Side-chain swaps in a minibinder against Programmed cell death protein 5

The target was Programmed cell death protein 5, possibly a single domain of it: NPTFNVCLTFPYREAEIRNTILAQVLDQAARARLSNLALVKPDKAKAVENYLIQMARFGQLAGKVSEQGLIEILEKVSQQTEKKTTVKFNRRKVLDSDEEDDY

The starting minibinder was: SSSDKLALIRFAAAIAASILIDDFKNGKFKGFSPEDMHRLIDQAIERVKRNPDKFNSWKEAQRFAFEVAEEVKAEALSQ

The predicted pose of the binder on its target:
Amino acid sequence: NPTFNVCLTFPYREAEIRNTILAQVLDQAARARLSNLALVKPDKAKAVENYLIQMARFGQLAGKVSEQGLIEILEKVSQQTEKKTTVKFNRRKVLDSDEEDDY
Amino acid sequence: SSSDKLALIRFAAAIAASILIDDFKNGKFKGFSPEDMHRLIDQAIERVKRNPDKFNSWKEAQRFAFEVAEEVKAEALSQ
């Protein structure tokens, strides 16, 4: 029935939409490199995909990302992960009652 | 060119769909079924495709996609 097919295909449709965005924002060399990364380090590849999609959604891309541009994004994603871990650890030591303004 | 415009249309449509999917996952469509969401996503995609002259750059395409997603969401939630 159509209802069961729609329920079964929603994750597929989400994946299709994500792949469409990635196909439009990456040149062929960058896309191939990301595909290879997904085979070896799927968690890192997913993080890079999410970063690219957010950049696209917030108007931060002027054109297709080259393979070299992808490498630079990989570095940024790794740095952001490291910074977030450090910030969380420091906040836990100081107390979680801080206001959003971090003087 | 025509191929450049088609890429912008695909981009804008996919961005609008992505916004609606994210809103669904974040609980902005309480009471909506996946069937409802497929319909809203279709509406957004078609609205982008019907208005190709509203954007001529990636930045304009993203801006229009955001406007379309917000329009479709507002219409659905005002029922």

All the structures and binding effects described here were predicted by computer, and none was measured.

The first round made the swap F11L in the binder's first helix, where Phe11 lay against the target's Gln24, Val25 and Ala56. The result was superior by the score and became the incumbent, the design on which further swaps were built. Leu11 kept only Gln24, while the binder's Trp58 gained contact with the target's Leu61 and Lys64. A smaller nonpolar side chain may have let that tryptophan settle against the target's loop.

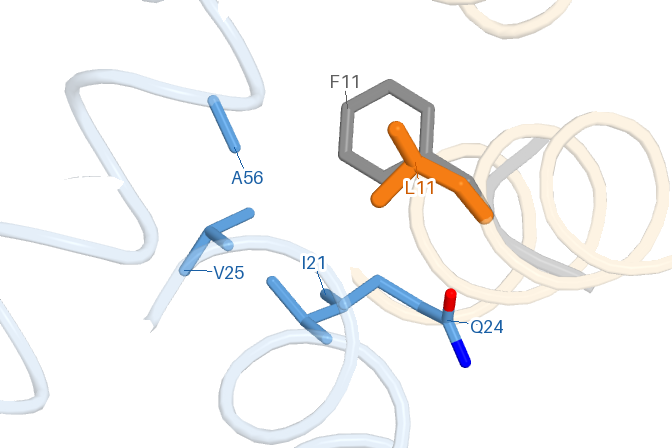
F11L, with the old side chain in gray, the new one in orange, and the target's Ile21, Gln24, Val25 and Ala56 in blue. In every panel, a dashed line is a polar contact in that particular model; the text goes by what most predictions agree on, which may be fewer bonds.

Round two tried A17V, farther along the same helix, where the binder's Ala17 met the target's Ile17. The predicted loss was large. Val17 touched the same residue, but contacts with the target's Phe10, Glu14 and Ile17 disappeared elsewhere, suggesting that the branched side chain pried a close fit apart.

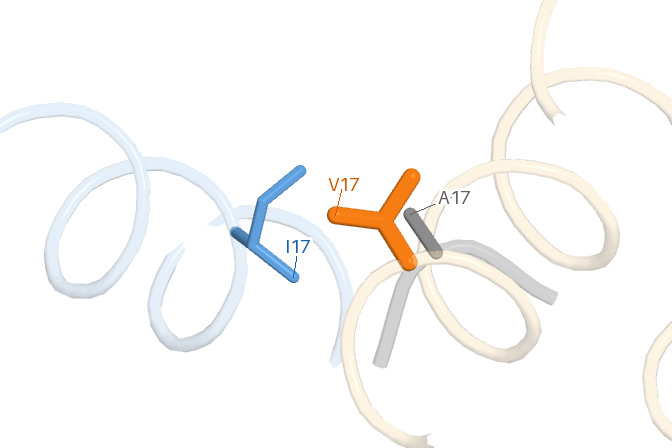
A17V beside the target's Ile17.

In round three, I15F replaced a first-helix isoleucine that rested on the target's Ala56 and Arg57. The swap was predicted to diminish binding sharply. Phe15 also reached the target's Ile21, but the binder's Pro34 left the target's Phe10 and its Gln62 left the target's Gly59. The ring was probably too bulky for the space.

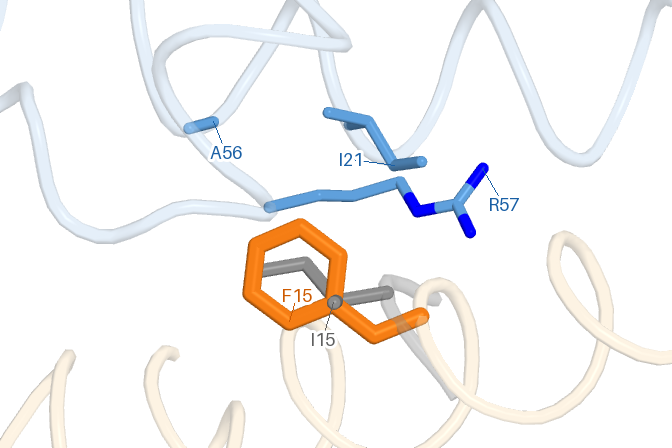
I15F with the target's Ile21, Ala56 and Arg57.

Round four changed the same isoleucine, still on the target's Ala56 and Arg57, with I15N. Predicted binding was about the same, and the incumbent stayed. Asn15 touched the target's Ala56 and hydrogen-bonded to its backbone, while the binder's Asp23 formed a salt bridge with the target's Arg57. These polar contacts may have offset the lost packing.

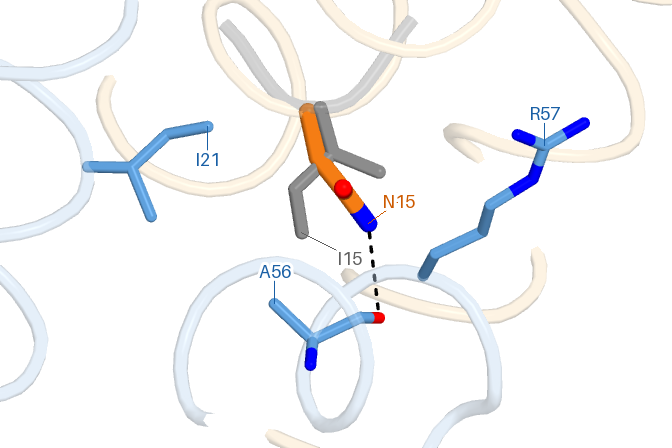
I15N with the target's Ile21, Ala56 and Arg57.

Round five moved to the third helix with Q62E. The binder's Gln62 lay along the target's Arg57, Phe58 and Gly59 and hydrogen-bonded to the backbone of Arg57. The variant was inferior by the score. Glu62 retained only Gly59, plausibly because a charged glutamate cannot donate a hydrogen bond as glutamine's amide can.

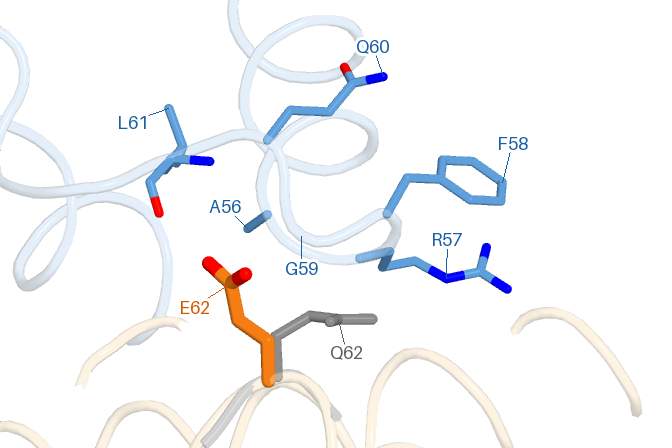
Q62E along the target's stretch from Ala56 to Leu61.

Round six, Q62R, replaced that same glutamine, with its bond to the backbone of the target's Arg57. This brought a predicted loss. Arg62 kept the packing but not the hydrogen bond, and the binder's Ile15 came away from the target's Ala56 and Arg57. Arginine can donate hydrogen bonds, but was perhaps too long to place one here.

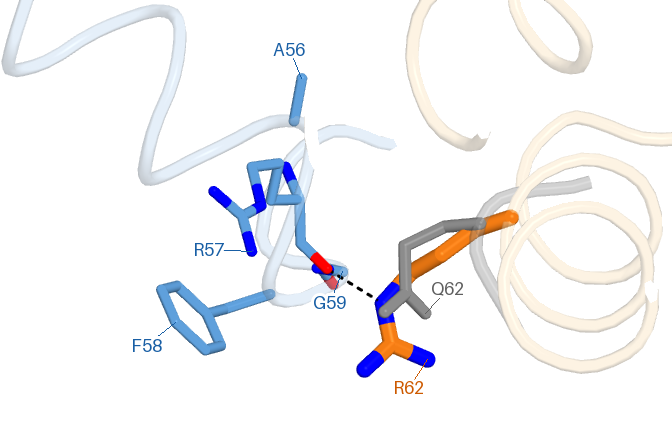
Q62R with the target's Ala56, Arg57, Phe58 and Gly59.

Round seven tested D42W in the second helix, where the binder's Asp42 formed a salt bridge with the target's Arg13. By the score, the design was far inferior. Trp42 only grazed the target's Cys7, the binder shifted, and its His38 lost both packing against the target's Phe10 and a hydrogen bond to Arg13. The missing charge, the added bulk or both could have been responsible.

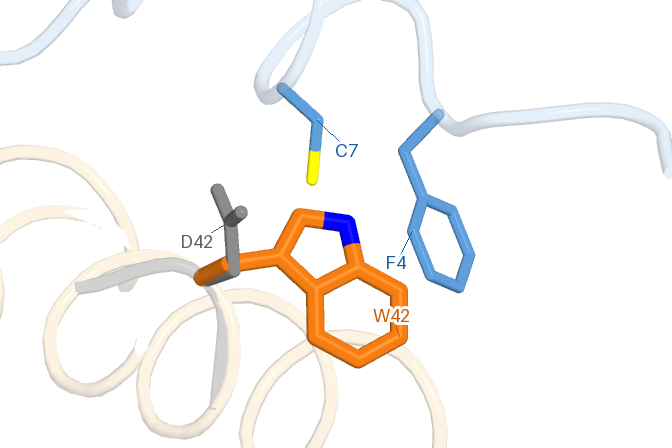
D42W near the target's Phe4 and Cys7, with the old binder laid onto the new pose.

In round eight, A7L enlarged a first-helix alanine that only brushed the target's Gln24. The prediction hardly moved, and the swap was not kept. Leu7 made equally faint contact with that glutamine, so its extra carbons apparently found little to cover.

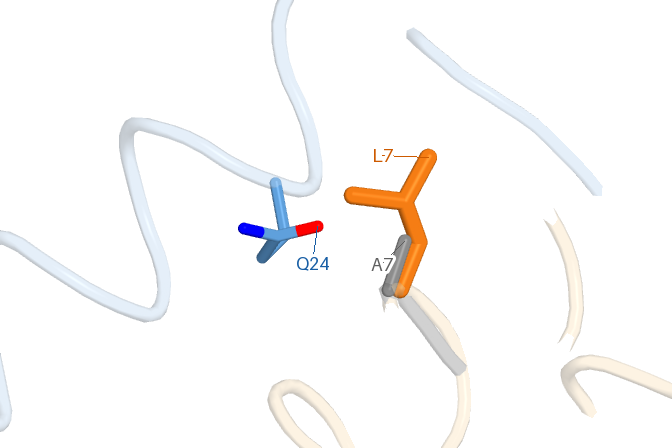
A7L near the target's Gln24.

Round nine introduced I41K in the second helix, where the binder's Ile41 sat against the target's Phe10 and Arg13. A large predicted loss followed. Lys41 scarcely reached the target's Ile17, and the binder moved, separating its Phe24 from the target's Phe10 and breaking a hydrogen bond from its His38 to the target's Arg13. A charge was probably hard to accommodate in this largely nonpolar patch, especially beside an arginine.

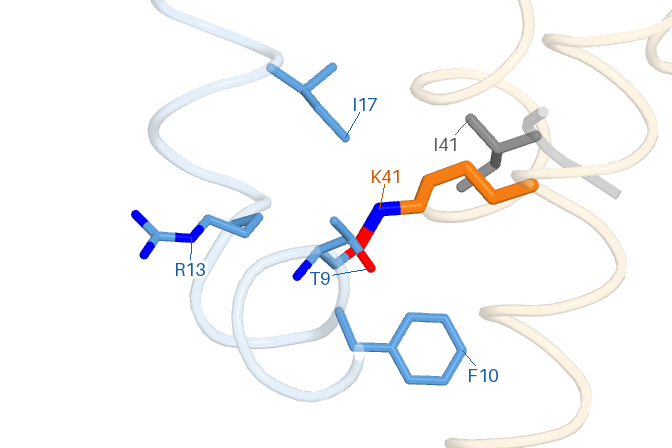
I41K with the target's Thr9, Phe10, Arg13 and Ile17.

Round ten applied I15L to the isoleucine facing the target's Ala56 and Arg57. It was about level with the incumbent by the score, so isoleucine remained. Leu15 kept those partners and added the target's Ile21, while the binder's Lys25 lost its packing against the target's Glu14. With leucine and asparagine tolerated but phenylalanine not, size seemed to matter more here than polarity.

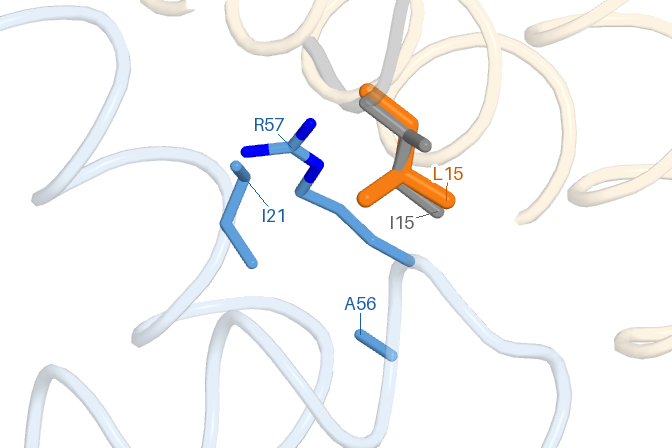
I15L with the target's Ile21, Ala56 and Arg57.

Round eleven made the swap A17L at the alanine that met the target's Ile17. Binding was predicted to diminish greatly. Leu17 held that contact, but the binder changed position, and its Pro34 and His38 parted from the target's Phe10. As with valine, the likely trouble was too little room for more than a methyl group.

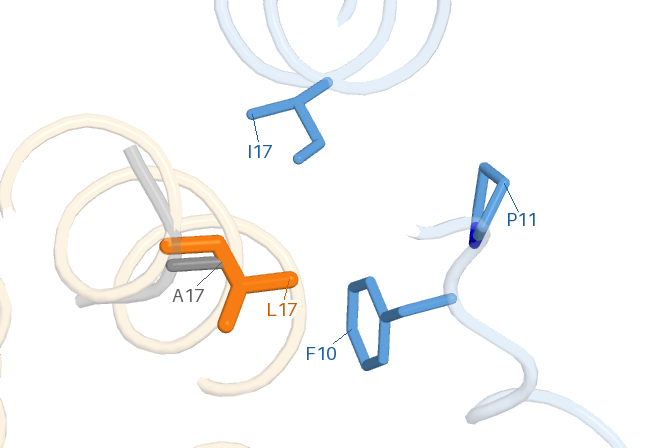
A17L with the target's Phe10, Pro11 and Ile17, the old binder overlaid on the new pose.

Round twelve tried A7V, at the alanine in glancing contact with the target's Gln24. The swap was predicted to boost binding, and it joined F11L in a new incumbent. Val7 still only skimmed that glutamine. Elsewhere, the binder's Gln62 left the target's Arg57 and Phe58 and hydrogen-bonded to the backbone of Gln60 and Leu61. The effect may have been indirect, since valine's own contacts did not explain its advantage over alanine or leucine.

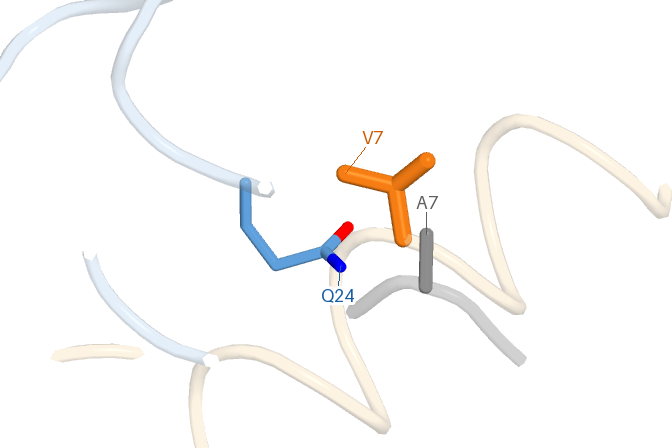
A7V near the target's Gln24.

In round thirteen, E35Q removed the charge from a second-helix glutamate that leaned on the target's Val6. There was no real predicted change, and the incumbent stood. Gln35 leaned on the same valine, which suggested that the contact did not depend on charge.

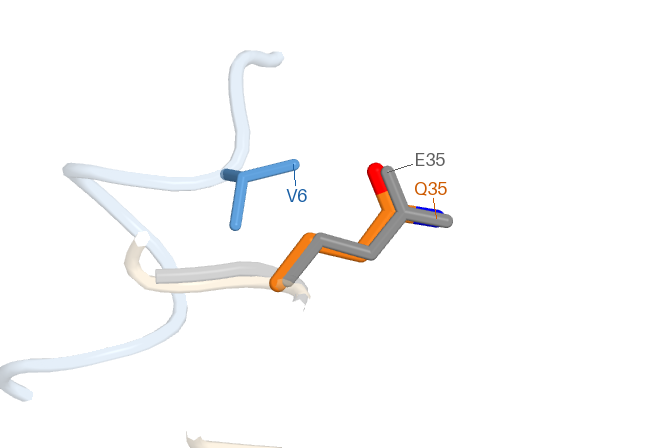
E35Q beside the target's Val6.

Round fourteen, E35M, gave the same position beside the target's Val6 a nonpolar side chain. This too was neutral by the score and was set aside. Met35 preserved the contact, so the site appeared to accept long side chains of quite different chemistry.

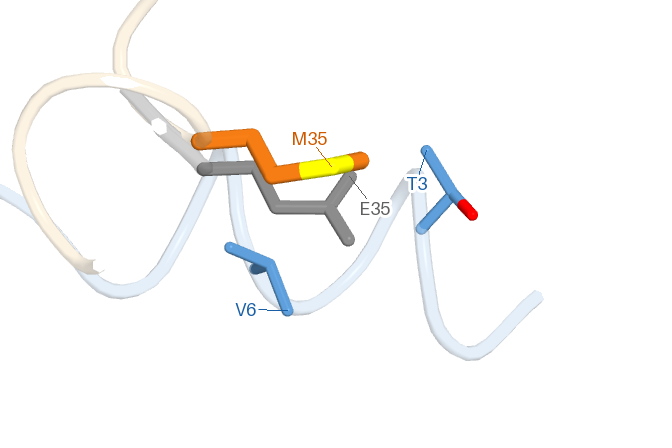
E35M with the target's Thr3 and Val6.

Round fifteen tested L11E, where the binder's Leu11 touched the target's Gln24. The outcome was a steep predicted loss. Glu11 still touched Gln24, but the binder's Trp58 moved onto that glutamine and off the target's Leu61 and Ala62. A carboxylate probably suited the nonpolar surroundings poorly and unsettled the tryptophan.

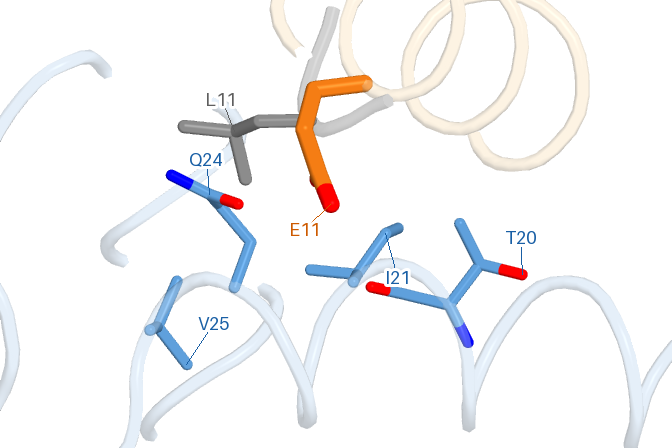
L11E with the target's Thr20, Ile21, Gln24 and Val25.

Round sixteen made W58I in the third helix, where the binder's Trp58 spanned the target's Val25 and the loop from Leu61 to Lys64. Predicted binding was essentially unchanged, and tryptophan stayed. Ile58 kept only the target's Gly63 and Lys64, but the binder's Leu11 picked up the target's Ile21 and Val25, which may have compensated.

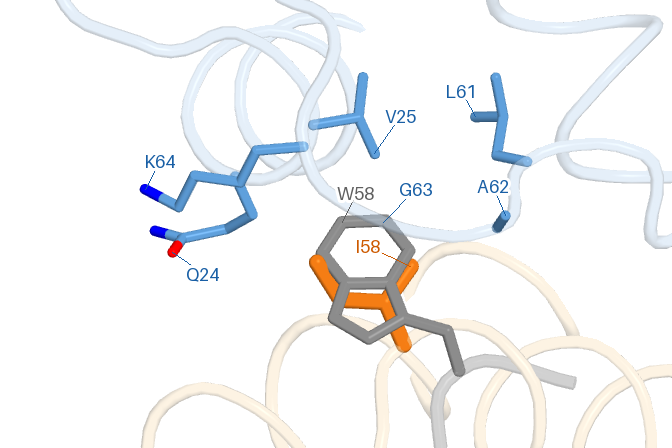
W58I with the target's Gln24, Val25 and Leu61 through Lys64.

In round seventeen, I19L altered a first-helix isoleucine lying against the target's Arg57. The variant roughly tied with the incumbent by the score and was not adopted. Leu19 almost lost that arginine, while the binder's Gln62 returned to its backbone from the target's Gln60 and Leu61. One arrangement seemingly stood in for the other.

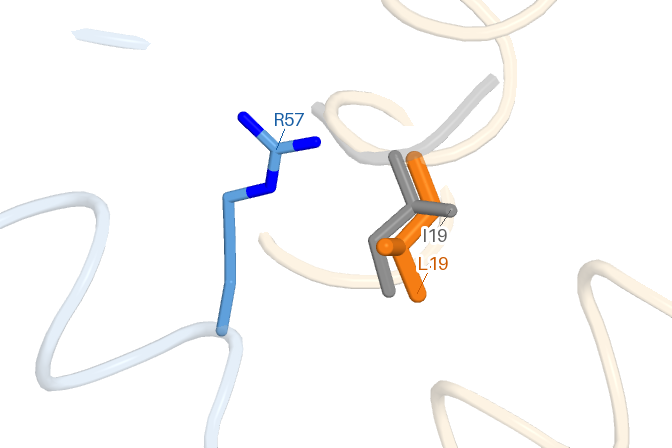
I19L beside the target's Arg57.

Round eighteen, W58M, replaced the tryptophan covering the target's Val25 and nearby loop. It produced neither a clear predicted gain nor a loss, leaving the incumbent in place. Met58 reached the target's Leu61, Gly63 and Lys64. As with isoleucine, a smaller nonpolar side chain appeared sufficient.

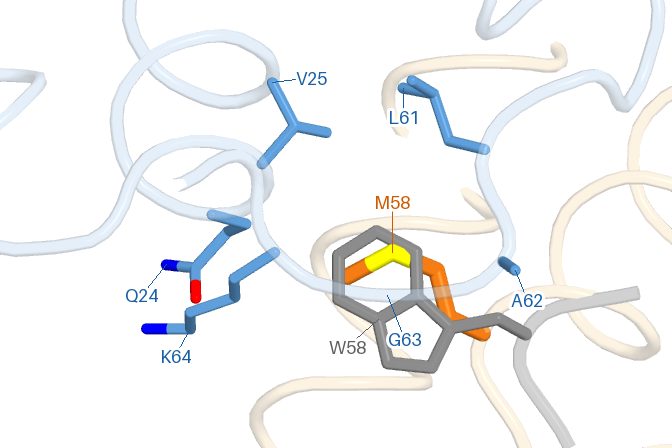
W58M with the target's Gln24, Val25 and Leu61 through Lys64.

Round nineteen applied L11N to the leucine touching the target's Gln24. The design was far inferior by the score. Asn11 kept that contact, but the binder's Trp58 lost the target's Leu61 and its Ile15 lost the target's Ala56. Asparagine is uncharged and close to leucine in shape, so together with the glutamate result this pointed to a need for a nonpolar side chain.

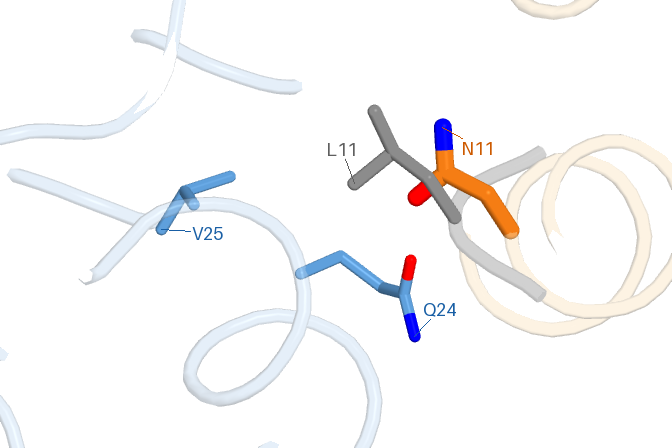
L11N with the target's Gln24 and Val25.

The best design overall was the incumbent from round twelve, which carried F11L and A7V and was far superior to the start by the score. Its sequence was: SSSDKLVLIRLAAAIAASILIDDFKNGKFKGFSPEDMHRLIDQAIERVKRNPDKFNSWKEAQRFAFEVAEEVKAEALSQ

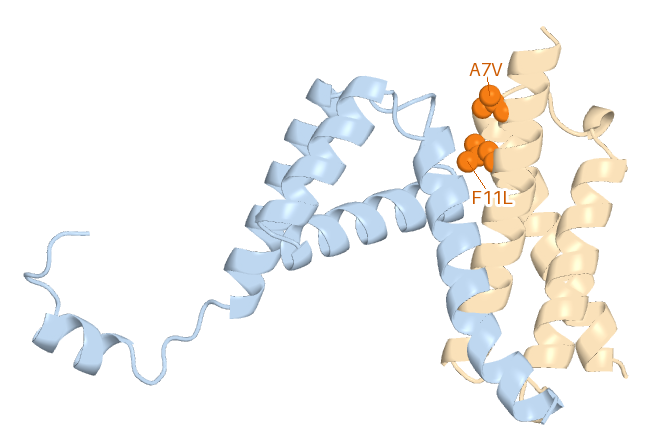
The final complex, with the target in pale blue, the binder in pale orange, and the side chains from A7V and F11L as orange spheres.

The predictions favored a binder that covered the target's helical face from Phe10 to Val25 with closely fitted nonpolar side chains. On the binder's first helix, that meant leucine at position 11 over phenylalanine or a polar residue, a medium-sized side chain at 15, and alanine at 17. Valine was preferred at 7, though it hardly touched the target. On the second helix, the predictions favored nonpolar Ile41 against the target's Phe10 and acidic Asp42 paired with the target's Arg13. On the third, they favored Gln62, whose neutral amide could hydrogen-bond to the target's backbone.

Binder positions 19, 35 and 58 tolerated the swaps tried. Other modelled contacts went untested by direct swaps, including the salt bridges from the binder's Asp22 and Lys25 to the target's Arg57 and Glu14. The changes to avoid, as far as predicted binding went, were extra bulk at binder position 17, a large ring at 15 or 42, polarity at 11, and charge at 41 or 62.